Designing a minibinder for a phasin family protein

The target is a phasin family protein from a Gammaproteobacteria bacterium.

Target sequence: MFETVGRLNETNAQTFEKLTSVQMEIANLLFEGSTKQLQAWGNARDYSEILAAQSSLSEEYGRKFMDCAQQTLDVVTGARDAYTSLMEQNIEKATENFKRAAPTRAA

Starting binder sequence: PSKEKLEKLEKKLDKIKDELEALVEDENLGIPPEEGGKYIEQIFGYFKKVVKNAPDSVVDPFMEFVEFQFKVLKKLLEKEAKKNN

This is the structural model for those sequences.
Amino acid sequence: MFETVGRLNETNAQTFEKLTSVQMEIANLLFEGSTKQLQAWGNARDYSEILAAQSSLSEEYGRKFMDCAQQTLDVVTGARDAYTSLMEQNIEKATENFKRAAPTRAA
Amino acid sequence: PSKEKLEKLEKKLDKIKDELEALVEDENLGIPPEEGGKYIEQIFGYFKKVVKNAPDSVVDPFMEFVEFQFKVLKKLLEKEAKKNN
Repeated sequence: MFETVGRLNETNAQTFEKLTSVQMEIANLLFEGSTKQLQAWGNARDYSEILAAQSSLSEEYGRKFMDCAQQTLDVVTGARDAYTSLMEQNIEKATENFKRAAPTRAA
Repeated sequence: PSKEKLEKLEKKLDKIKDELEALVEDENLGIPPEEGGKYIEQIFGYFKKVVKNAPDSVVDPFMEFVEFQFKVLKKLLEKEAKKNN
């Protein structure tokens, strides 16, 4: 009983920590991307080079933002799996307690 | 994102794309038409992929980033076009 409550609380804390970490990575991507963009625009000799740099950065950072999307999905899926596992353990434990209280079932 | 939010965001991206396409067609910028079109399609291809496939917690800051970057880029392109006129 108390062990299950403790594990639920741990699962919630881990999920929150992981989601917060993803949000911090997104903030880092915004800062890093803006910095690289300003550097590329400052080095460009004409507006065709500005568009080429923007296209290249859009590809790189599009992939990085999609990685953050995948991490978010992994965190949500992991939390769901942890809750499911905890539920299965409680059902299994209840079933064993029932068998010990009534061990003679018709075969 | 929700179907309504996705439609709104795609309309925003299409509007920005159309404005950028109109700007790069300006002869005063000196952008070869096929290069300008190629880069614009690549840029917005990645933008739409993120908007369609990412959760709101990723899409919202991403869209703010896109809108800010376009404001700066548009101003740079308009300044050069005006300078040559």

All structures and binding effects described here are computed, not measured.

1. The first variant makes two changes to the starting binder, our initial reference: N53Y at the end of helix 2 and P55W in the following loop. N53 rests on target M66, and P55 on target A69 and T72. The variant is predicted to bind worse. It has no reliable docked position, so its contacts cannot be read. Two aromatic rings may be too much for this turn, and losing proline may loosen it.

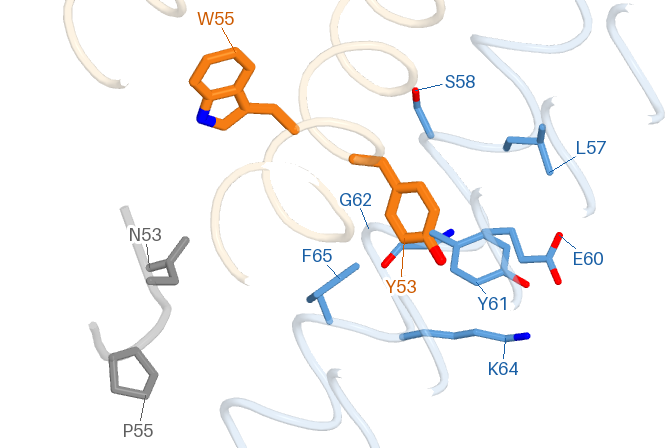
Binder changes P55W and N53Y, laid onto the reference pose near target Y61, G62 and F65, with old side chains in gray, new ones in orange and target residues in blue. Throughout, dashed lines are the polar contacts of just the one model drawn; some don't hold up in repeat predictions, and the text doesn't count them.

2. Next come Y46S in helix 2 and P61L in helix 3. Y46 lies against target S58 and E59, while P61 touches target I26. The pair is predicted to be harmful, and again the binder's placement is uncertain. Serine offers much less surface than tyrosine, and leucine alters both the bulk and the backbone freedom at position 61, so either could be responsible.

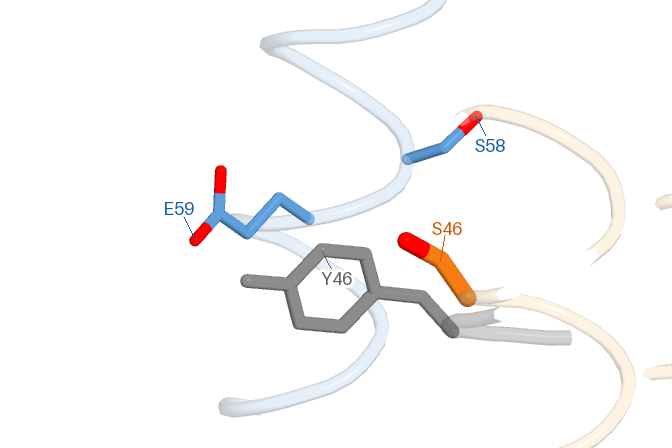
Binder Y46S with target S58 and E59.

3. I43M changes a helix 2 residue that sits against target Q54, S55 and S58, and S57F changes a helix 3 residue that only grazes target Q23, I26 and T72. This variant is predicted to bind better and becomes the reference. M43 keeps the same partners, while F57 now lies against target V22, Q23 and I26. Elsewhere, binder L76 shifts from target W41 to Y47, and binder V24 leaves target L51. Covering a partly hydrophobic patch with a phenyl ring is a plausible source of the gain, but flexible methionine may also fit better than branched isoleucine, and neither change is tested alone.

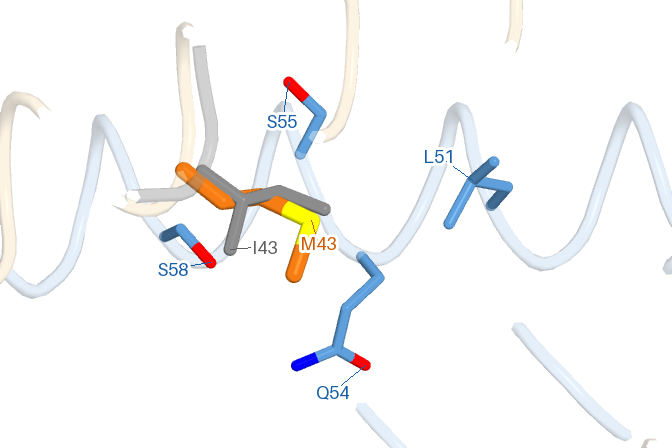
Binder I43M with target L51, Q54, S55 and S58.

4. P61M alone replaces the helix 3 proline that touches target I26. It is expected to reduce affinity. Methionine still reaches I26, but binder V58 loses target C68, binder F57 picks up target T72, and binder L76 moves back from target Y47 to W41. The longer side chain finds no new partner, and the compact proline may seat this helix better, which would also fit the result with P61L.

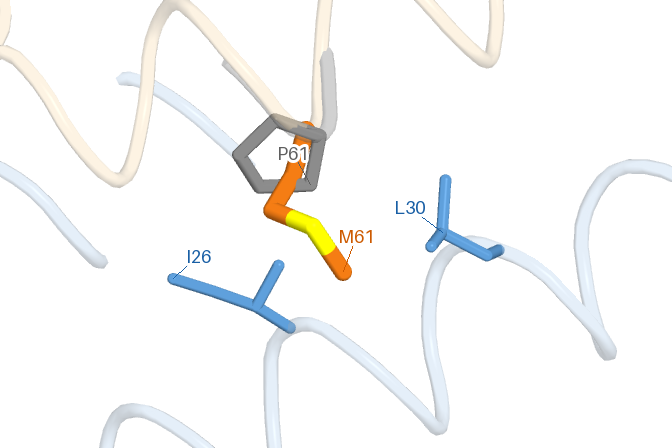
Binder P61M with target I26 and L30.

5. This variant alters both loops, with L29Y in the first and A54M in the second. L29 leans on target Y47, and A54 makes only glancing contact with target A69. The combination is predicted to be strongly deleterious. No dependable complex emerges, so contacts cannot explain the loss. Both replacements are larger, and either could crowd its loop.

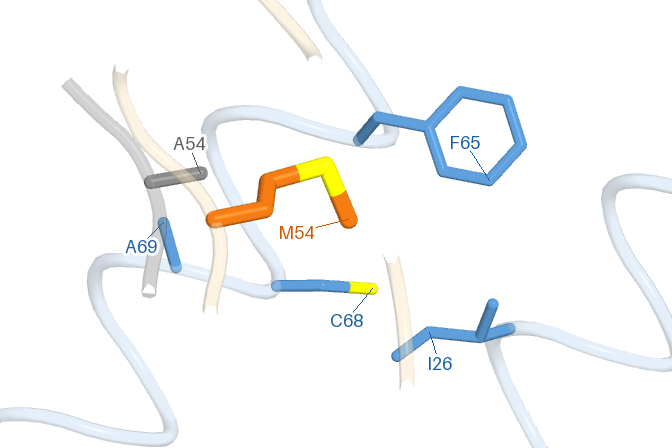
Binder A54M with target I26, F65, C68 and A69.

6. A54G and P55R change neighbors in the second loop, where A54 skims target A69 and P55 rests on target A69 and T72. The variant is predicted to bind much worse, with no well-defined pose. Adding glycine and removing proline should both make the turn more flexible, and arginine brings charge to an uncharged patch. Together with variant 1, this suggests a role for P55, though it is never changed by itself.

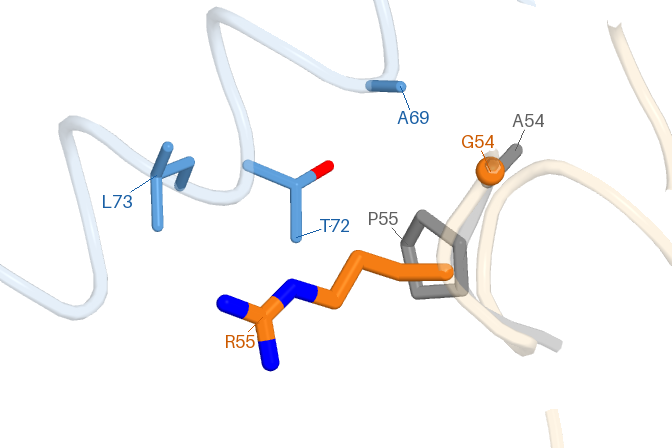
Binder P55R and A54G with target A69, T72 and L73.

7. L29K is a single change to the first-loop leucine that lies against target Y47. It is predicted to be harmful, and the binder cannot be placed with confidence. Leucine's branched, nonpolar side chain probably suits the tyrosine ring better than a flexible, charged lysine does.

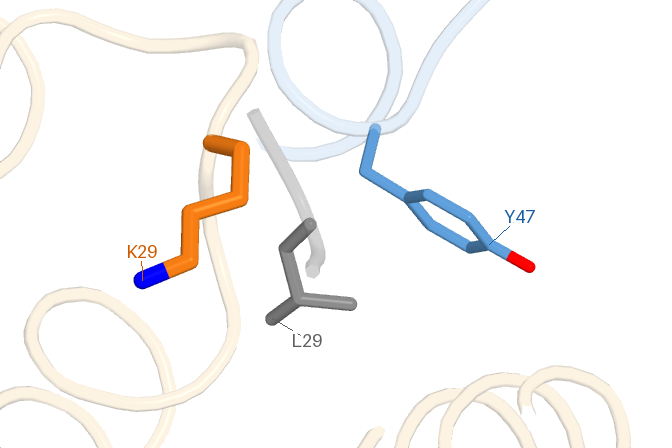
Binder L29K, laid onto the reference pose beside target Y47.

8. V72P changes a valine within helix 3 that touches target W41. It is expected to enhance affinity greatly, and this variant becomes the reference. P72 keeps the W41 contact. Binder F65 gains target Y61 and F65, and binder V24 recovers target L51, while binder V50 loses target F65. Proline is usually unwelcome inside a helix because it lacks a backbone NH to donate a hydrogen bond. Here it may permit a bend that settles the helix against the target, and its ring can pack well against tryptophan.

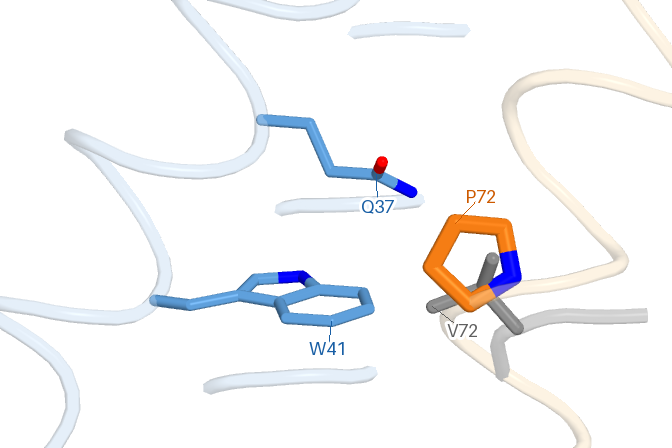
Binder V72P with target Q37 and W41.

9. M43H in helix 2 is paired with L77F in helix 3. M43 contacts target Q54, S55 and S58, and L77 contacts target Y47. The variant is predicted to bind much worse. H43 keeps those partners and hydrogen-bonds to target S58, and F77 touches target I50 as well as Y47. However, binder V24 loses target L51 and binder Y46 loses target S58. The rigid rings may gain local contacts at the expense of the surrounding fit.

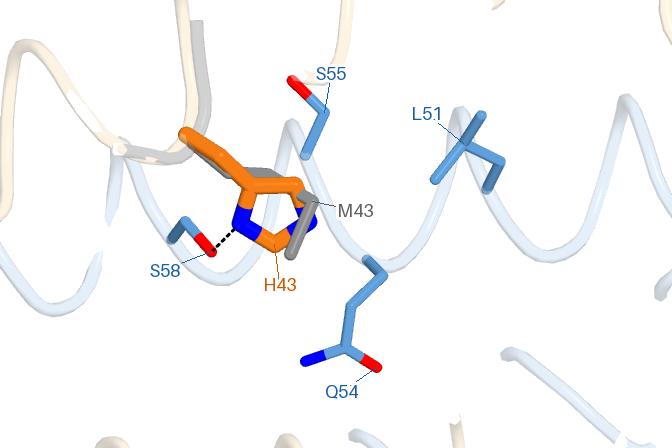
Binder M43H with target L51, Q54, S55 and S58.

10. L29K is tried again, now on the reference containing P72, where L29 still leans on target Y47. The change is predicted to be strongly deleterious. This time there is a readable pose: K29 touches Y47 and hydrogen-bonds to it through the backbone, while binder F65 gains target G33 and binder Y46 loses target S58. A backbone bond does not require lysine, and it apparently cannot make up for losing leucine's hydrophobic shape.

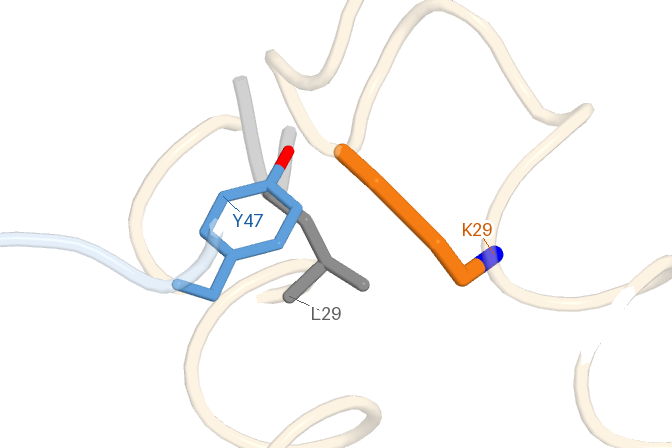
Binder L29K with target Y47.

11. L29A shortens the loop residue facing target Y47, and G36Y adds a ring in helix 2, where glycine is only just in reach of target L51. Together they are expected to reduce affinity sharply. The model gives no trustworthy pose. Alanine may cover too little of Y47, and tyrosine may not fit the space left by glycine. Lysine, tyrosine and alanine at position 29 have now all appeared in poorer variants, although only lysine is isolated.

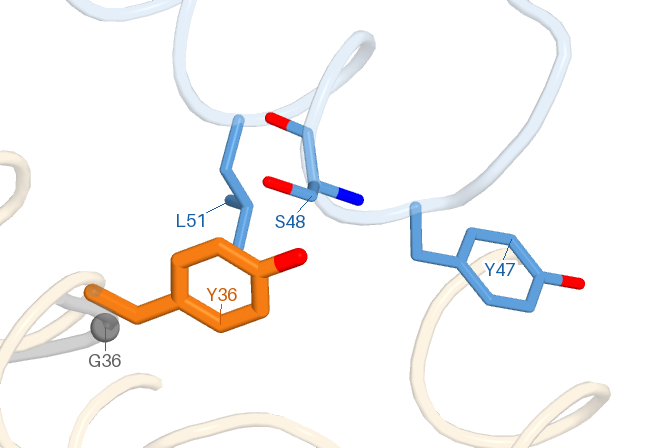
Binder G36Y with target Y47, S48 and L51.

12. P32H in the first loop accompanies G36F in helix 2. The original residues make only marginal contact with target S48 and L51, respectively. The pair is predicted to be very harmful. H32 finds no stable partner, and although F36 lies against target L51, binder V24 loses that residue and binder L29 loses target Y47. Binder Q69 also gives up a hydrogen bond to the backbone of target G33. A new hydrogen bond from binder Y46 to target E59 and a contact from binder F65 to target G33 do not compensate. A ring at position 36 may displace its neighbors, consistent with variant 11, though losing P32 could also reshape the loop.

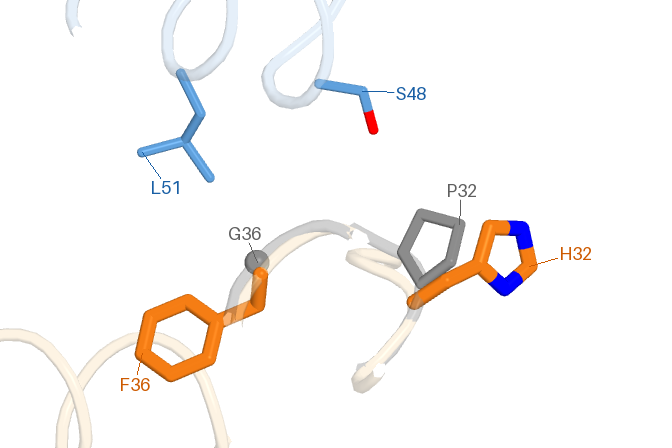
Binder G36F and P32H with target S48 and L51.

13. E64K and F70L both lie in helix 3. E64 just brushes target L30, and F70 has no persistent contact with the target. The variant is predicted to bind better and becomes the reference. Neither new residue engages the target any more than before. Binder L73 shifts from target Q54 to L51, and binder L77 lets go of target Y47. The contacts do not clearly explain the gain, which may arise indirectly from the binder's internal packing or surface charge.

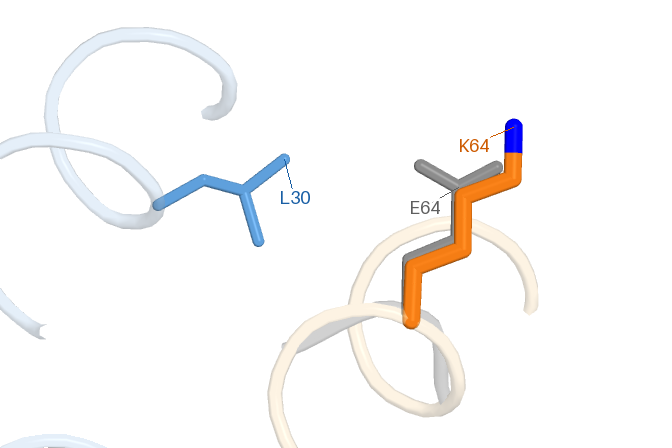
Binder E64K with target L30.

14. P72V restores the original valine, and L73V shortens its neighbor in helix 3. Both reference residues touch target W41, and L73 also reaches target L51. This variant is expected to reduce affinity. Both valines contact W41, but V73 exchanges L51 for polar Q54 on the target. Binder F65 gains target G33, and binder L77 regains target Y47. Losing the proline is a likely cause, given variant 8, and the shorter reach at position 73 may add to it.

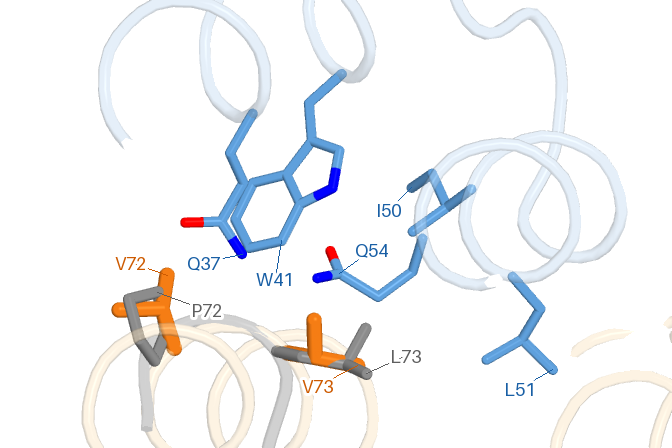
Binder L73V and P72V with target Q37, W41, I50, L51 and Q54.

15. I31G removes a first-loop side chain that contacts target Y47 and L51, while Y46N replaces the helix 2 ring lying on target S58 and E59. The combination is predicted to be neutral, and the reference stays as it is. G31 hardly reaches Y47, and binder V24 loses target L51, but N46 keeps both partners and hydrogen-bonds to target S58. Asparagine may suit this polar patch well enough to offset the lost packing, or both changes may simply matter little.

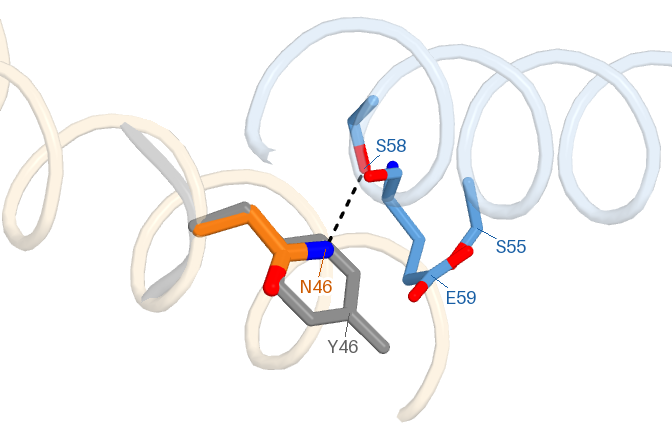
Binder Y46N with target S55, S58 and E59.

16. P72Y puts an aromatic residue in place of the helix 3 proline touching target W41. It is predicted to be deleterious. Y72 still contacts the tryptophan, and binder F65 gains target G33, so no lost contact accounts for the result. Valine, proline and tyrosine all reach W41, which suggests that proline's advantage lies in its ring shape or its effect on the backbone.

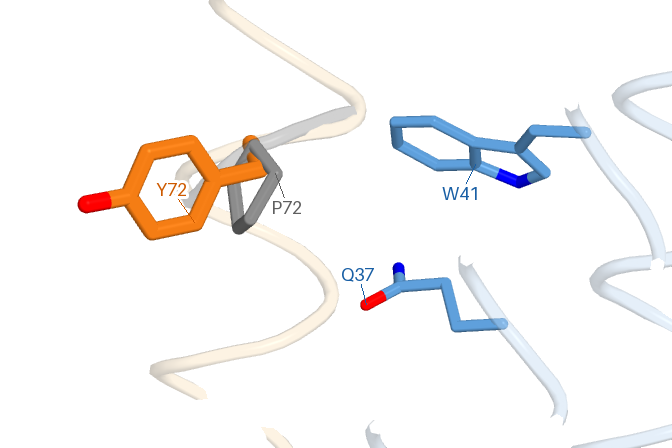
Binder P72Y with target Q37 and W41.

17. M43H in helix 2 is combined with F65Y in helix 3. M43 sits against target Q54, S55 and S58, and binder F65 against target L30, Y61 and F65. The variant is predicted to bind much worse. Both replacements keep their partners and add hydrogen bonds, H43 to target S58 and Y65 to the backbone of target L57. Binder Q69 also bonds to target Q37, but binder Y46 loses target S58 and binder N53 loses target M66. Burying polar groups costs them their bonds to water, and the new bonds may not repay that. Histidine is suspect because variant 9 shares it, but it is never tested alone.

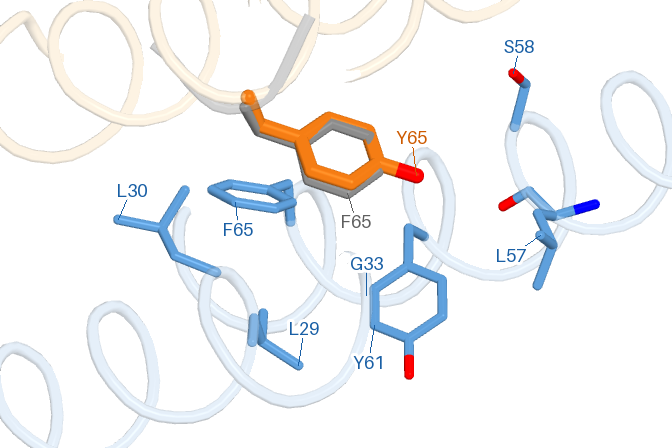
Binder F65Y with target L30, L57, Y61 and F65.

The best design is variant 13, which carries I43M, S57F, E64K, F70L and V72P. It is predicted to bind much better than the starting binder, with a confidently modelled interface.

Final binder sequence: PSKEKLEKLEKKLDKIKDELEALVEDENLGIPPEEGGKYIEQMFGYFKKVVKNAPDFVVDPFMKFVEFQLKPLKKLLEKEAKKNN

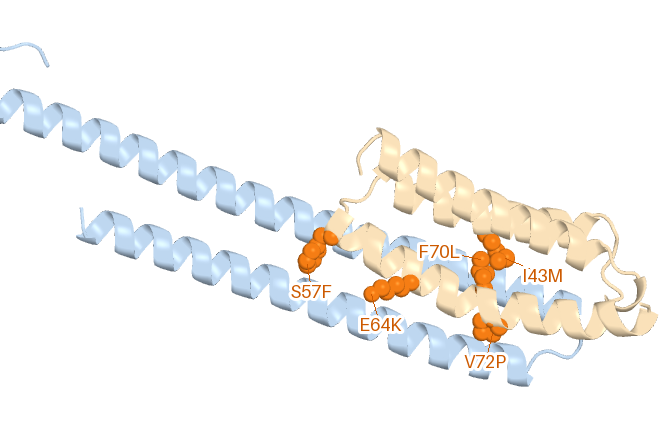
The final complex, with the target in pale blue, the binder in pale orange and side chains that differ from the start as orange spheres.

For this target, the predictions favor a largely hydrophobic binding face with a few polar contacts. Along binder helix 3, they favor phenylalanine at 57 against target V22, Q23 and T72, proline at 61 against target I26, and phenylalanine at 65 against target L30, Y61 and F65. Further on, binder P72, L73 and L76 gather around target W41. In the binder's loops, leucine at 29 suits target Y47, and proline at 55 appears to suit target A69 and T72. The evidence is firmest for L29, P61 and P72, where single changes isolate the effect.

Binder helix 2 meets a more polar stretch, from target Q54 to E59. The favored design has methionine at 43, while 46 can be tyrosine or, at least alongside I31G, asparagine. Binder E35, Q42, Q69 and E80 supply hydrogen bonds to target S48, S55, Q37 and Y47, respectively, though none of them is varied.

The predictions argue against lysine at binder position 29 and against replacing the prolines at 61 and 72. More tentatively, since these come only in pairs, they disfavor rings at 36, histidine at 43, tyrosine at 65, and added bulk or flexibility at 53 to 55. An extra hydrogen bond or a larger side chain is often not enough here, and the favored designs seem to be those in which the helices and loops fit the target together.